Designing a minibinder for a tetracyclin repressor-like protein

The target is the Tetracyclin repressor-like C-terminal domain-containing protein from Thermogemmatispora aurantia.

Target sequence: MCEKLHHALESQLPAISTLQMSTLRLLLLAVFDFLALWQYHLKPADRQFVPFFEVALQQELQEVLLHWLNQAPSSVPICQETGEITAQVISWAIFGPAVQWSRGDQTITKDTMARHVLDVVIAGLSPVVTVT

Starting binder sequence: SEDEEEDRLFLQFLAYILRKRYERGRFDEKAIEIFMRFYDDYPDEELREVIEFLRRYLEEYGDNPLAEELLERLEEKVSR

Modelled complex:
């Protein structure tokens, strides 16, 4: 697995107990980098497993985001149902553009795509939690 | 070297998924089926992590023929 994605999903981001703009940006970039690298190296024989891989990645992204939302400071406590739905929505908002970008010609740069996605994600999160 | 890197990247992600699903008390038989096709190209050092998770899964959750078969194959590979 790409060390950047592994680092982002497993060992550093969950250990940071608060939801931060810089942490979200690192996650977005790691997801984009991993998908681009994976698409570049994907053999024709492995394409039958792409749906499993994509579902698995989206589900792990959702779990990471849910963990962060449960750790994020808020003026109003988030109930479990709201946190789960928010994590689901945000995970797809990151994952969908990342997959489409990784499969395309990448005319829009990784940094530009990540900035746009982050802007939308932050705007969607502001009614729910404080992003620092 | 690019072929080795491609096989390692795909297999590394599968090992990661197996570990994360195990940590949540889940087991993904599809990931096992995929892993059985490709594990020969994986470095022994990295396979030991997968072996550890399979052993703990089987101890906690009992019989799973696919997990048992994968564990046997991985143990044979890392032993030579």
């Amino acid at each position: 697995m790409c060390e950047k994605l592994h680092h982002a999903l497993e060992s550093q981001l969950p250990a940071i107990s608060t939801l931060q703009m810089s942490t979200l940006r690192l996650l977005l970039l790691a997801v984009f980098d991993f998908l681009a690298l994976w698409q570049y190296h994907l053999k024709p024989a492995d394409r039958q497993f792409v749906p499993f891989f994509e579902v698995a990645l989206q589900q792990e992204l959702q779990e990471v985001l849910l963990h962060w939302l449960n750790q994020a400071p808020s003026s109003v406590p988030i109930c479990q149902e709201t946190g789960e739905i928010t994590a689901q929505v945000i995970s797809w908002a990151i994952f969908g553009p990342a997959v489409q970008w990784s499969r395309g010609d990448q005319t829009i740069t990784k940094d530009t795509m990540a900035r746009h996605v982050l802007d939308v994600v932050i705007a969607g999160l502001s009614p729910v939690v404080t992003v620092t | 070297s690019e072929d080795e890197e491609e096989d390692r990247l795909f297999l590394q992600f599968l090992a990661y998924i197996l570990r994360k699903r195990y940590e949540r008390g889940r087991f993904d038989e599809k990931a096992i089926e995929i892993f059985m096709r490709f594990y020969d190209d994986y470095p022994d050092e990295e396979l030991r992590e997968v072996i550890e998770f399979l052993r703990r899964y089987l101890e906690e959750y009992g019989d799973n023929p696919l997990a048992e078969e994968l564990l046997e194959r991985l143990e044979e590979k890392v032993s030579r």

All structures and binding outcomes here are computed predictions, and none has been measured in an experiment.

Problem: The starting binder is the first parent, meaning the best design so far. What do E6A and L9E, in its first helix, do to binding?

Solution: Predicted binding is greatly improved, and this candidate becomes the parent. The starting binder has no reliable placement on the target. Now binder A6 nestles against target L37, H41 and L42, while binder E9 touches target L37 and hydrogen bonds to the backbone of target M1, C2 and E3. Alanine probably suits the largely nonpolar patch, and glutamate the exposed backbone, though neither change is tested alone.

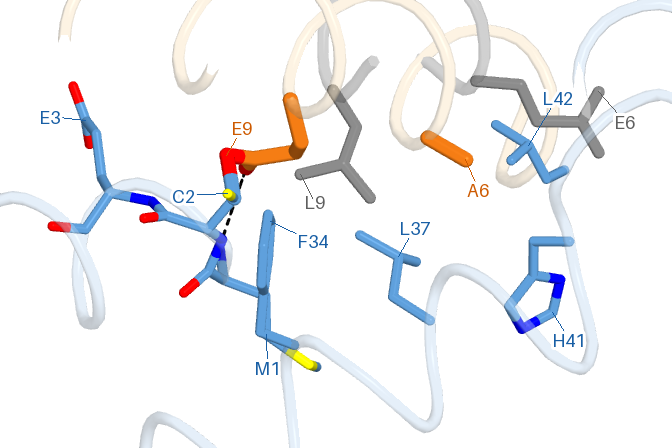
L9E and E6A near target M1, C2, E3, L37, H41 and L42, with old side chains gray, new ones orange and target residues blue. Here and below, any dashes link polar atoms that lie close in one sampled model; some don't hold up in repeat predictions, and the text doesn't count them.

Problem: How does the binder respond to F13Y and R24Q, both in the first helix?

Solution: The pair is predicted to destabilize the complex severely, so the parent stays. Binder F13 lies against target L5, F34, W38, F53, A56 and L57, and binder R24 forms a salt bridge with target E60. The candidate has no dependable binding position. A hydroxyl among greasy side chains could be responsible, as could the lost charge.

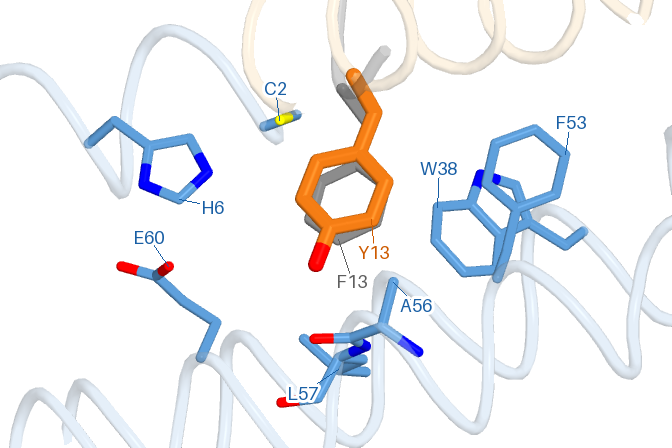
F13Y beside target W38, F53, A56 and L57.

Problem: What happens with binder F13L alone?

Solution: Predicted binding is sharply reduced, and the change is dropped. Leucine is still hydrophobic, yet the binder no longer settles on the target. The pocket around target W38 and F53 seems to need the size and flat shape of phenylalanine.

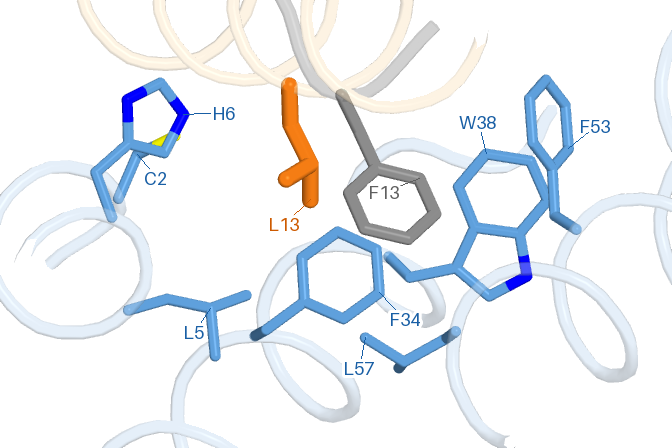
F13L among target L5, F34, W38, F53 and L57.

Problem: F10A and Q12S shorten two side chains on the first helix. What follows?

Solution: Predicted binding is improved, and both changes are kept. Binder F10 touched target L42, F49 and F53, whereas A10 touches only F53. Binder Q12 grazed target H6, and S12 makes no lasting contact here. Elsewhere, binder L14 reaches target F52, binder D41 gains a salt bridge with target K43, and binder D7 trades its own bridge with K43 for a backbone hydrogen bond. Less bulk may let the helices seat better.

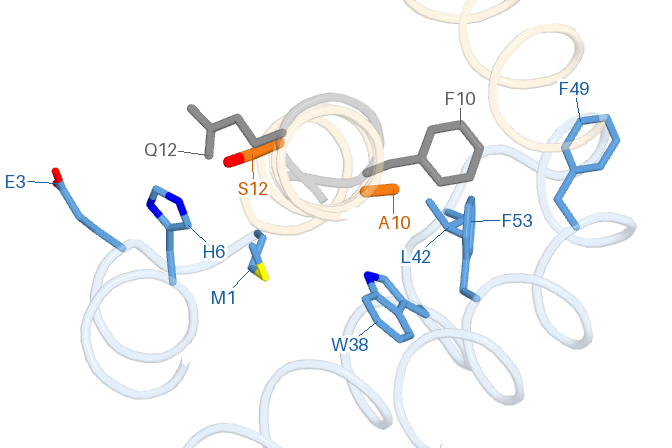
F10A and Q12S with target H6, W38, L42, F49 and F53.

Problem: What is the effect of D3R together with Y16W?

Solution: This candidate is predicted to destabilize the complex greatly and is set aside. In the parent, binder D3 hydrogen bonds to target H41, and binder Y16 rests on target H6, L9, E10 and E60. No trustworthy arrangement remains. Arginine may be repelled by nearby target K43, or tryptophan may be too broad for the tyrosine's place.

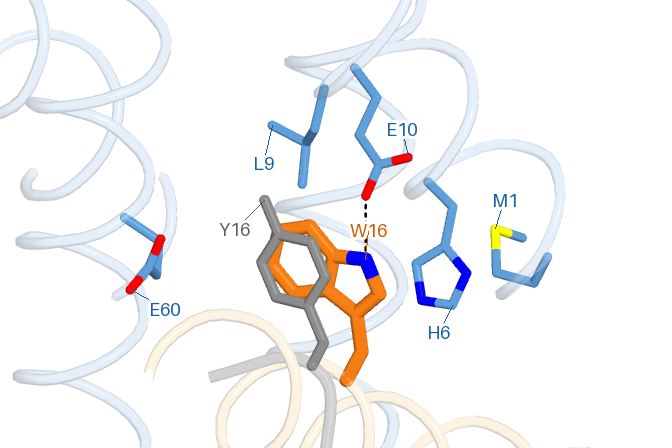
Y16W next to target H6, L9, E10 and E60.

Problem: How do E9D and R24V compare with the parent?

Solution: Predicted binding is much reduced, so neither is kept. Binder E9 bonded to the backbone of target C2, and binder R24 paired with target E60, but the candidate cannot be placed with confidence. Aspartate keeps the charge and may simply fall short of that backbone, while valine cannot form a salt bridge.

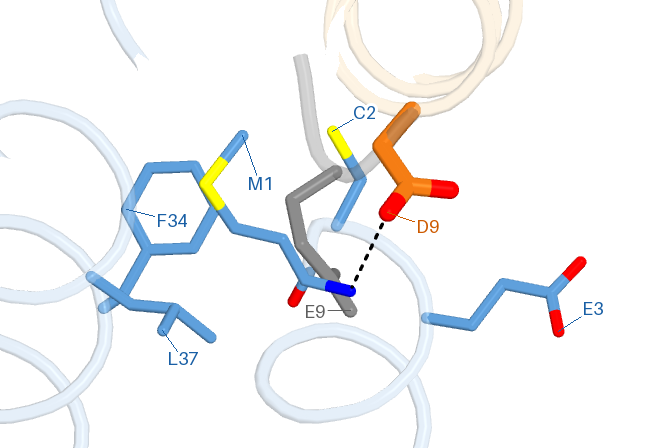
E9D near target M1, C2, E3, F34 and L37.

Problem: Three arginines on the first helix change through R19E, R21Y and R24K. What is the result?

Solution: Together they are predicted to destabilize the complex heavily, and the parent stands. Binder R19 and R24 formed salt bridges with target E10 and E60 respectively, and binder R21 hydrogen bonded to target Q59. The candidate finds no clear position. R19E sets an acid opposite an acid, a plausible cause, so lysine at position 24 cannot be judged separately.

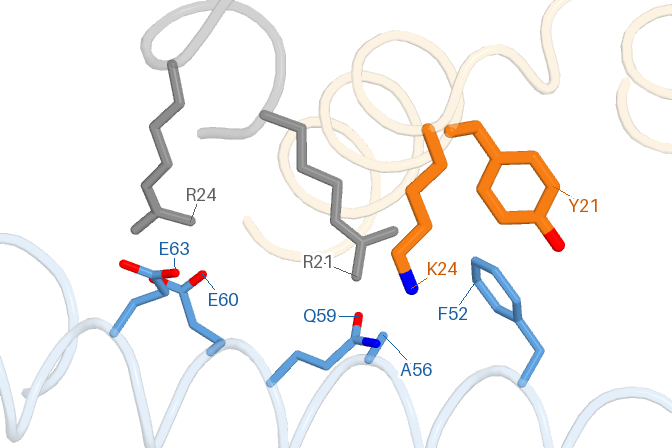
R24K and R21Y, laid onto the parent's pose, with target Q59, E60 and E63.

Problem: D3E lengthens an acidic binder side chain by one carbon. Does it matter?

Solution: The change is predicted to stabilize the complex and is carried forward. The aspartate's hydrogen bond to target H41 gives way to glutamate lying against target K43. The extra reach may bring the acid into a favorable setting beside this lysine, although no salt bridge appears.

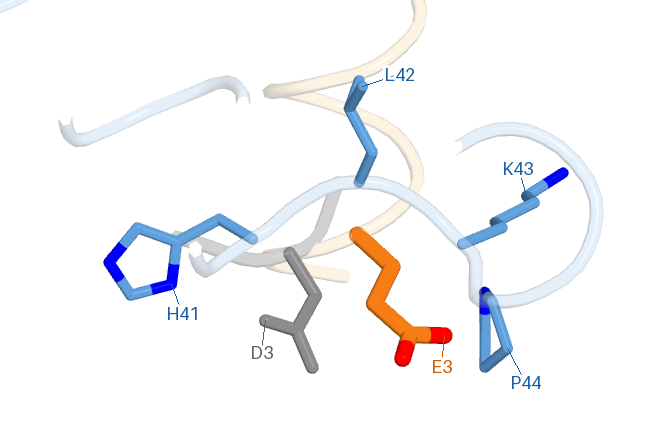
D3E beside target H41, L42, K43 and P44.

Problem: What comes of E9L and A10G in the first helix, with I34L in the second?

Solution: Predicted binding is drastically reduced, and the candidate is discarded. Binder E9 held the backbone of target C2, binder A10 touched target F53, and binder I34 met target F49, F52 and F53. The docking is now uncertain. Leucine at position 9 cannot make the side-chain hydrogen bond, glycine tends to loosen helices, and leucine at 34 alters the packing shape. Any of these could contribute.

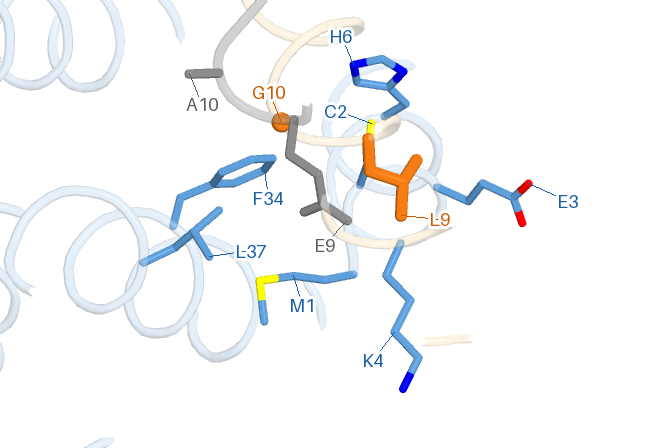
E9L and A10G, laid onto the parent's pose, near target C2, K4, F34 and L37.

Problem: How does the binder fare with E9A and F13I?

Solution: A large destabilization of the complex is predicted, leaving the parent in place. With no reliable docking, neither binder E9's bond to target C2 nor binder F13's packing around target W38 has a clear replacement. Since leucine at 13 was already costly by itself, losing the ring again may be explanation enough.

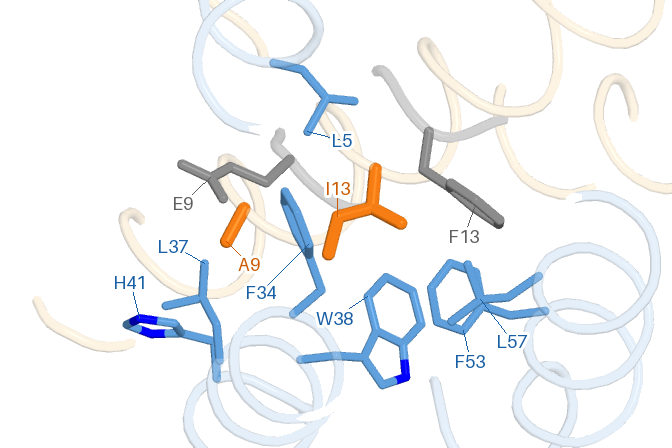
F13I and E9A among target L5, F34, L37, W38, F53 and L57.

Problem: What do E2L and D7Y, near the binder's N terminus, bring?

Solution: Predicted binding is essentially unchanged, and the parent is retained. Binder L2 touches target H41 just as E2 did. Binder Y7 leans on target D46, removing the close approach of like charges that D7 had there, but it loses the backbone hydrogen bond to target K43. Binder E5, E9 and A10 gain packing, while binder L14 leaves target F52 and binder D41 loses its salt bridge to target K43. The gains and losses appear to cancel.

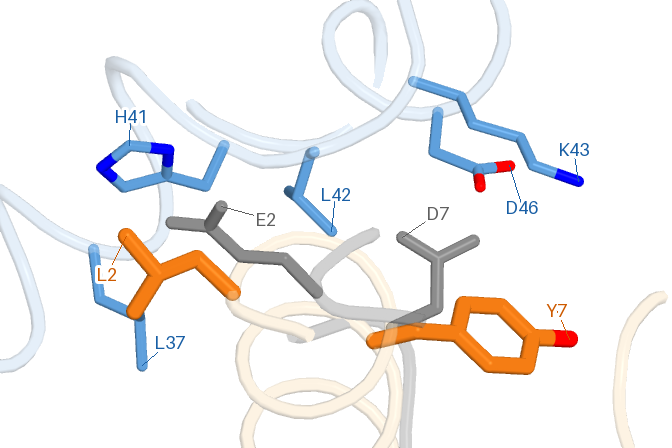
D7Y and E2L with target H41, L42, K43 and D46.

Problem: R24H and R37S replace one arginine on each of the first two helices. What is the outcome?

Solution: Predicted binding is far weaker, so both are dropped. Binder R24 formed a salt bridge with target E60, and binder R37 formed one with target D46 while lying against target F49. The candidate lacks a well-defined position. Serine and the usually neutral histidine are probably poor partners for these acids.

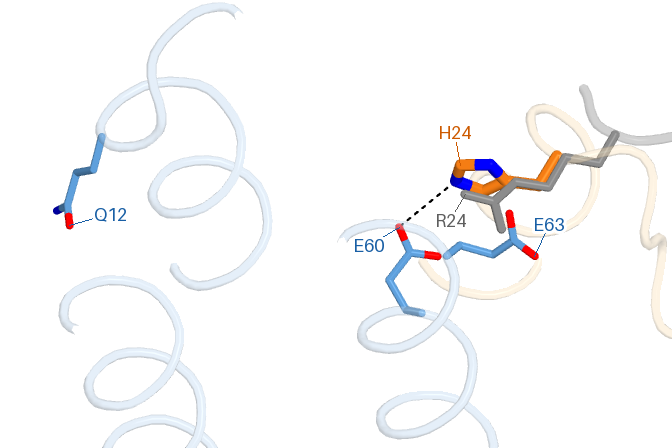
R24H near target Q12, E60 and E63.

Problem: What does binder S12E do by itself?

Solution: It is predicted to destabilize the complex, and serine stays. In the current parent, binder S12 hydrogen bonds to target H6, whereas glutamate only brushes that histidine, as the original glutamine did. A short polar side chain seems to fit this spot better.

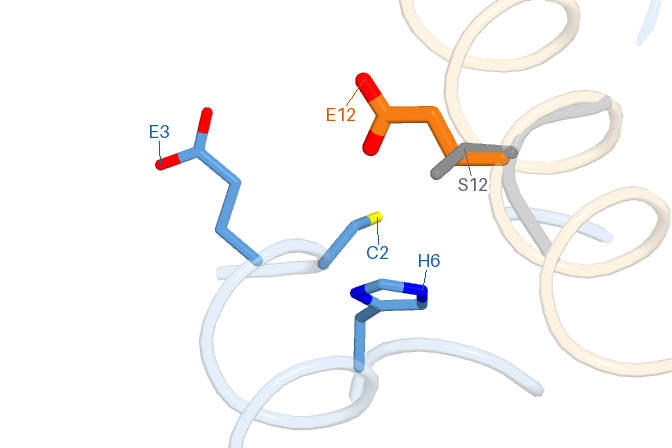
S12E beside target C2, E3 and H6.

Problem: How does R48K, in the binder's third helix, affect the complex?

Solution: Predicted binding is about the same, and the change is not adopted. Neither side chain makes lasting contact with the target, and the charge is preserved, which likely explains the indifference.

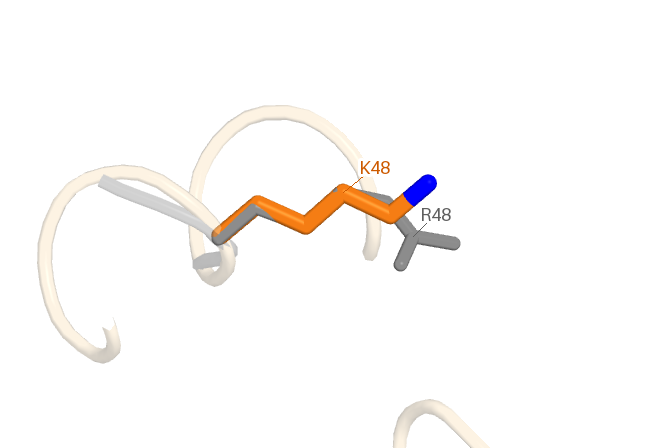
R48K, with no target residue close enough to be drawn.

Problem: What if E2L and D7Y are combined with D41E in the second helix?

Solution: The trio is predicted to stabilize the complex, giving a new parent. Binder L2 still meets target H41. Binder Y7 now lies along target L42, K43 and D46, keeps D7's hydrogen bond to the K43 backbone, and adds one to D46 in place of the like-charge encounter. Binder A6 gains a backbone hydrogen bond to target W38, though binder E9 loses packing on target C2 and binder Y16 its bond to target E60.

Because E2L and D7Y were neutral as a pair, D41E makes the difference in this setting. Yet binder E41 gives up D41's salt bridge to target K43 and has no steady contact, so its own contacts do not explain the gain.

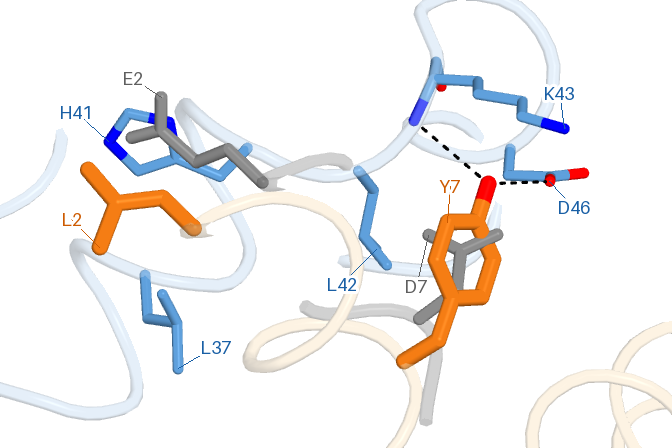
D7Y and E2L alongside target L37, H41, L42, K43 and D46.

Problem: What results from L14A in the first helix, with K30E and F38L in the second?

Solution: Predicted binding is greatly reduced, and the parent is kept. Binder L14 and F38 both touched target F53, which neither A14 nor L38 reaches, although L38 still meets target D46 and F49. Binder E30 rests on target F52 as K30 did. Binder Y16 regains its bond to target E60, while binder A6 loses its bond to target W38. Uncovering target F53 is a likely cost, but the changes are not separated.

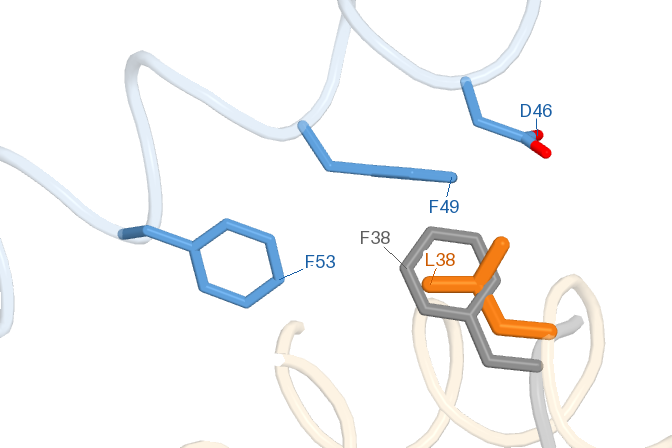
F38L against target D46, F49 and F53.

The best design carries E2L, D3E, E6A, D7Y, L9E, F10A, Q12S and D41E. Its modelled interface is confident, and its predicted binding is greatly improved over the start.

Final binder sequence: SLEEEAYREALSFLAYILRKRYERGRFDEKAIEIFMRFYDEYPDEELREVIEFLRRYLEEYGDNPLAEELLERLEEKVSR

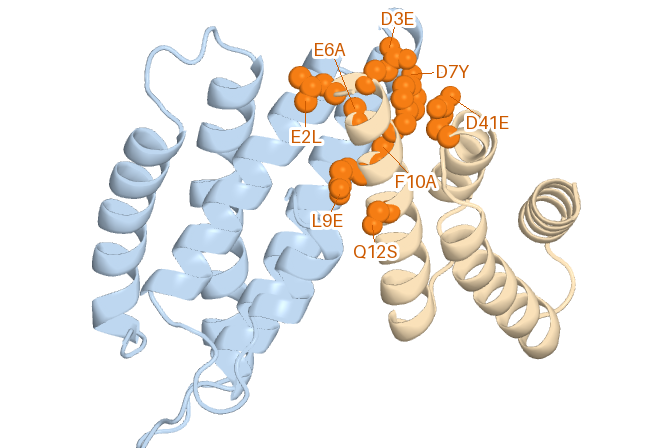
The whole final complex, with the target pale blue, the binder pale orange and side chains that differ from the start as orange spheres.

The predictions favor a hydrophobic center on the binder's first two helices. Binder F13 fills the pocket around target W38, F53 and L57, and binder L14, I34 and F38 cover target F49, F52 and F53. Small alanines suit binder positions 6 and 10.

Around that center, they favor glutamate at binder positions 3 and 9, serine at 12 facing target H6, and tyrosine at 16. Tyrosine at 7 suits the region of target K43 and D46 when accompanied by L2 and E41. Binder arginines 19, 21, 24 and 37 answer the target's acidic E10, E60 and D46.

The clearest changes to avoid are leucine at binder position 13 and glutamate at 12, each tested alone. Replacing binder E9 or the interface arginines, or shrinking binder L14 and F38, is also disfavored in the predictions, though that evidence comes only from combined changes.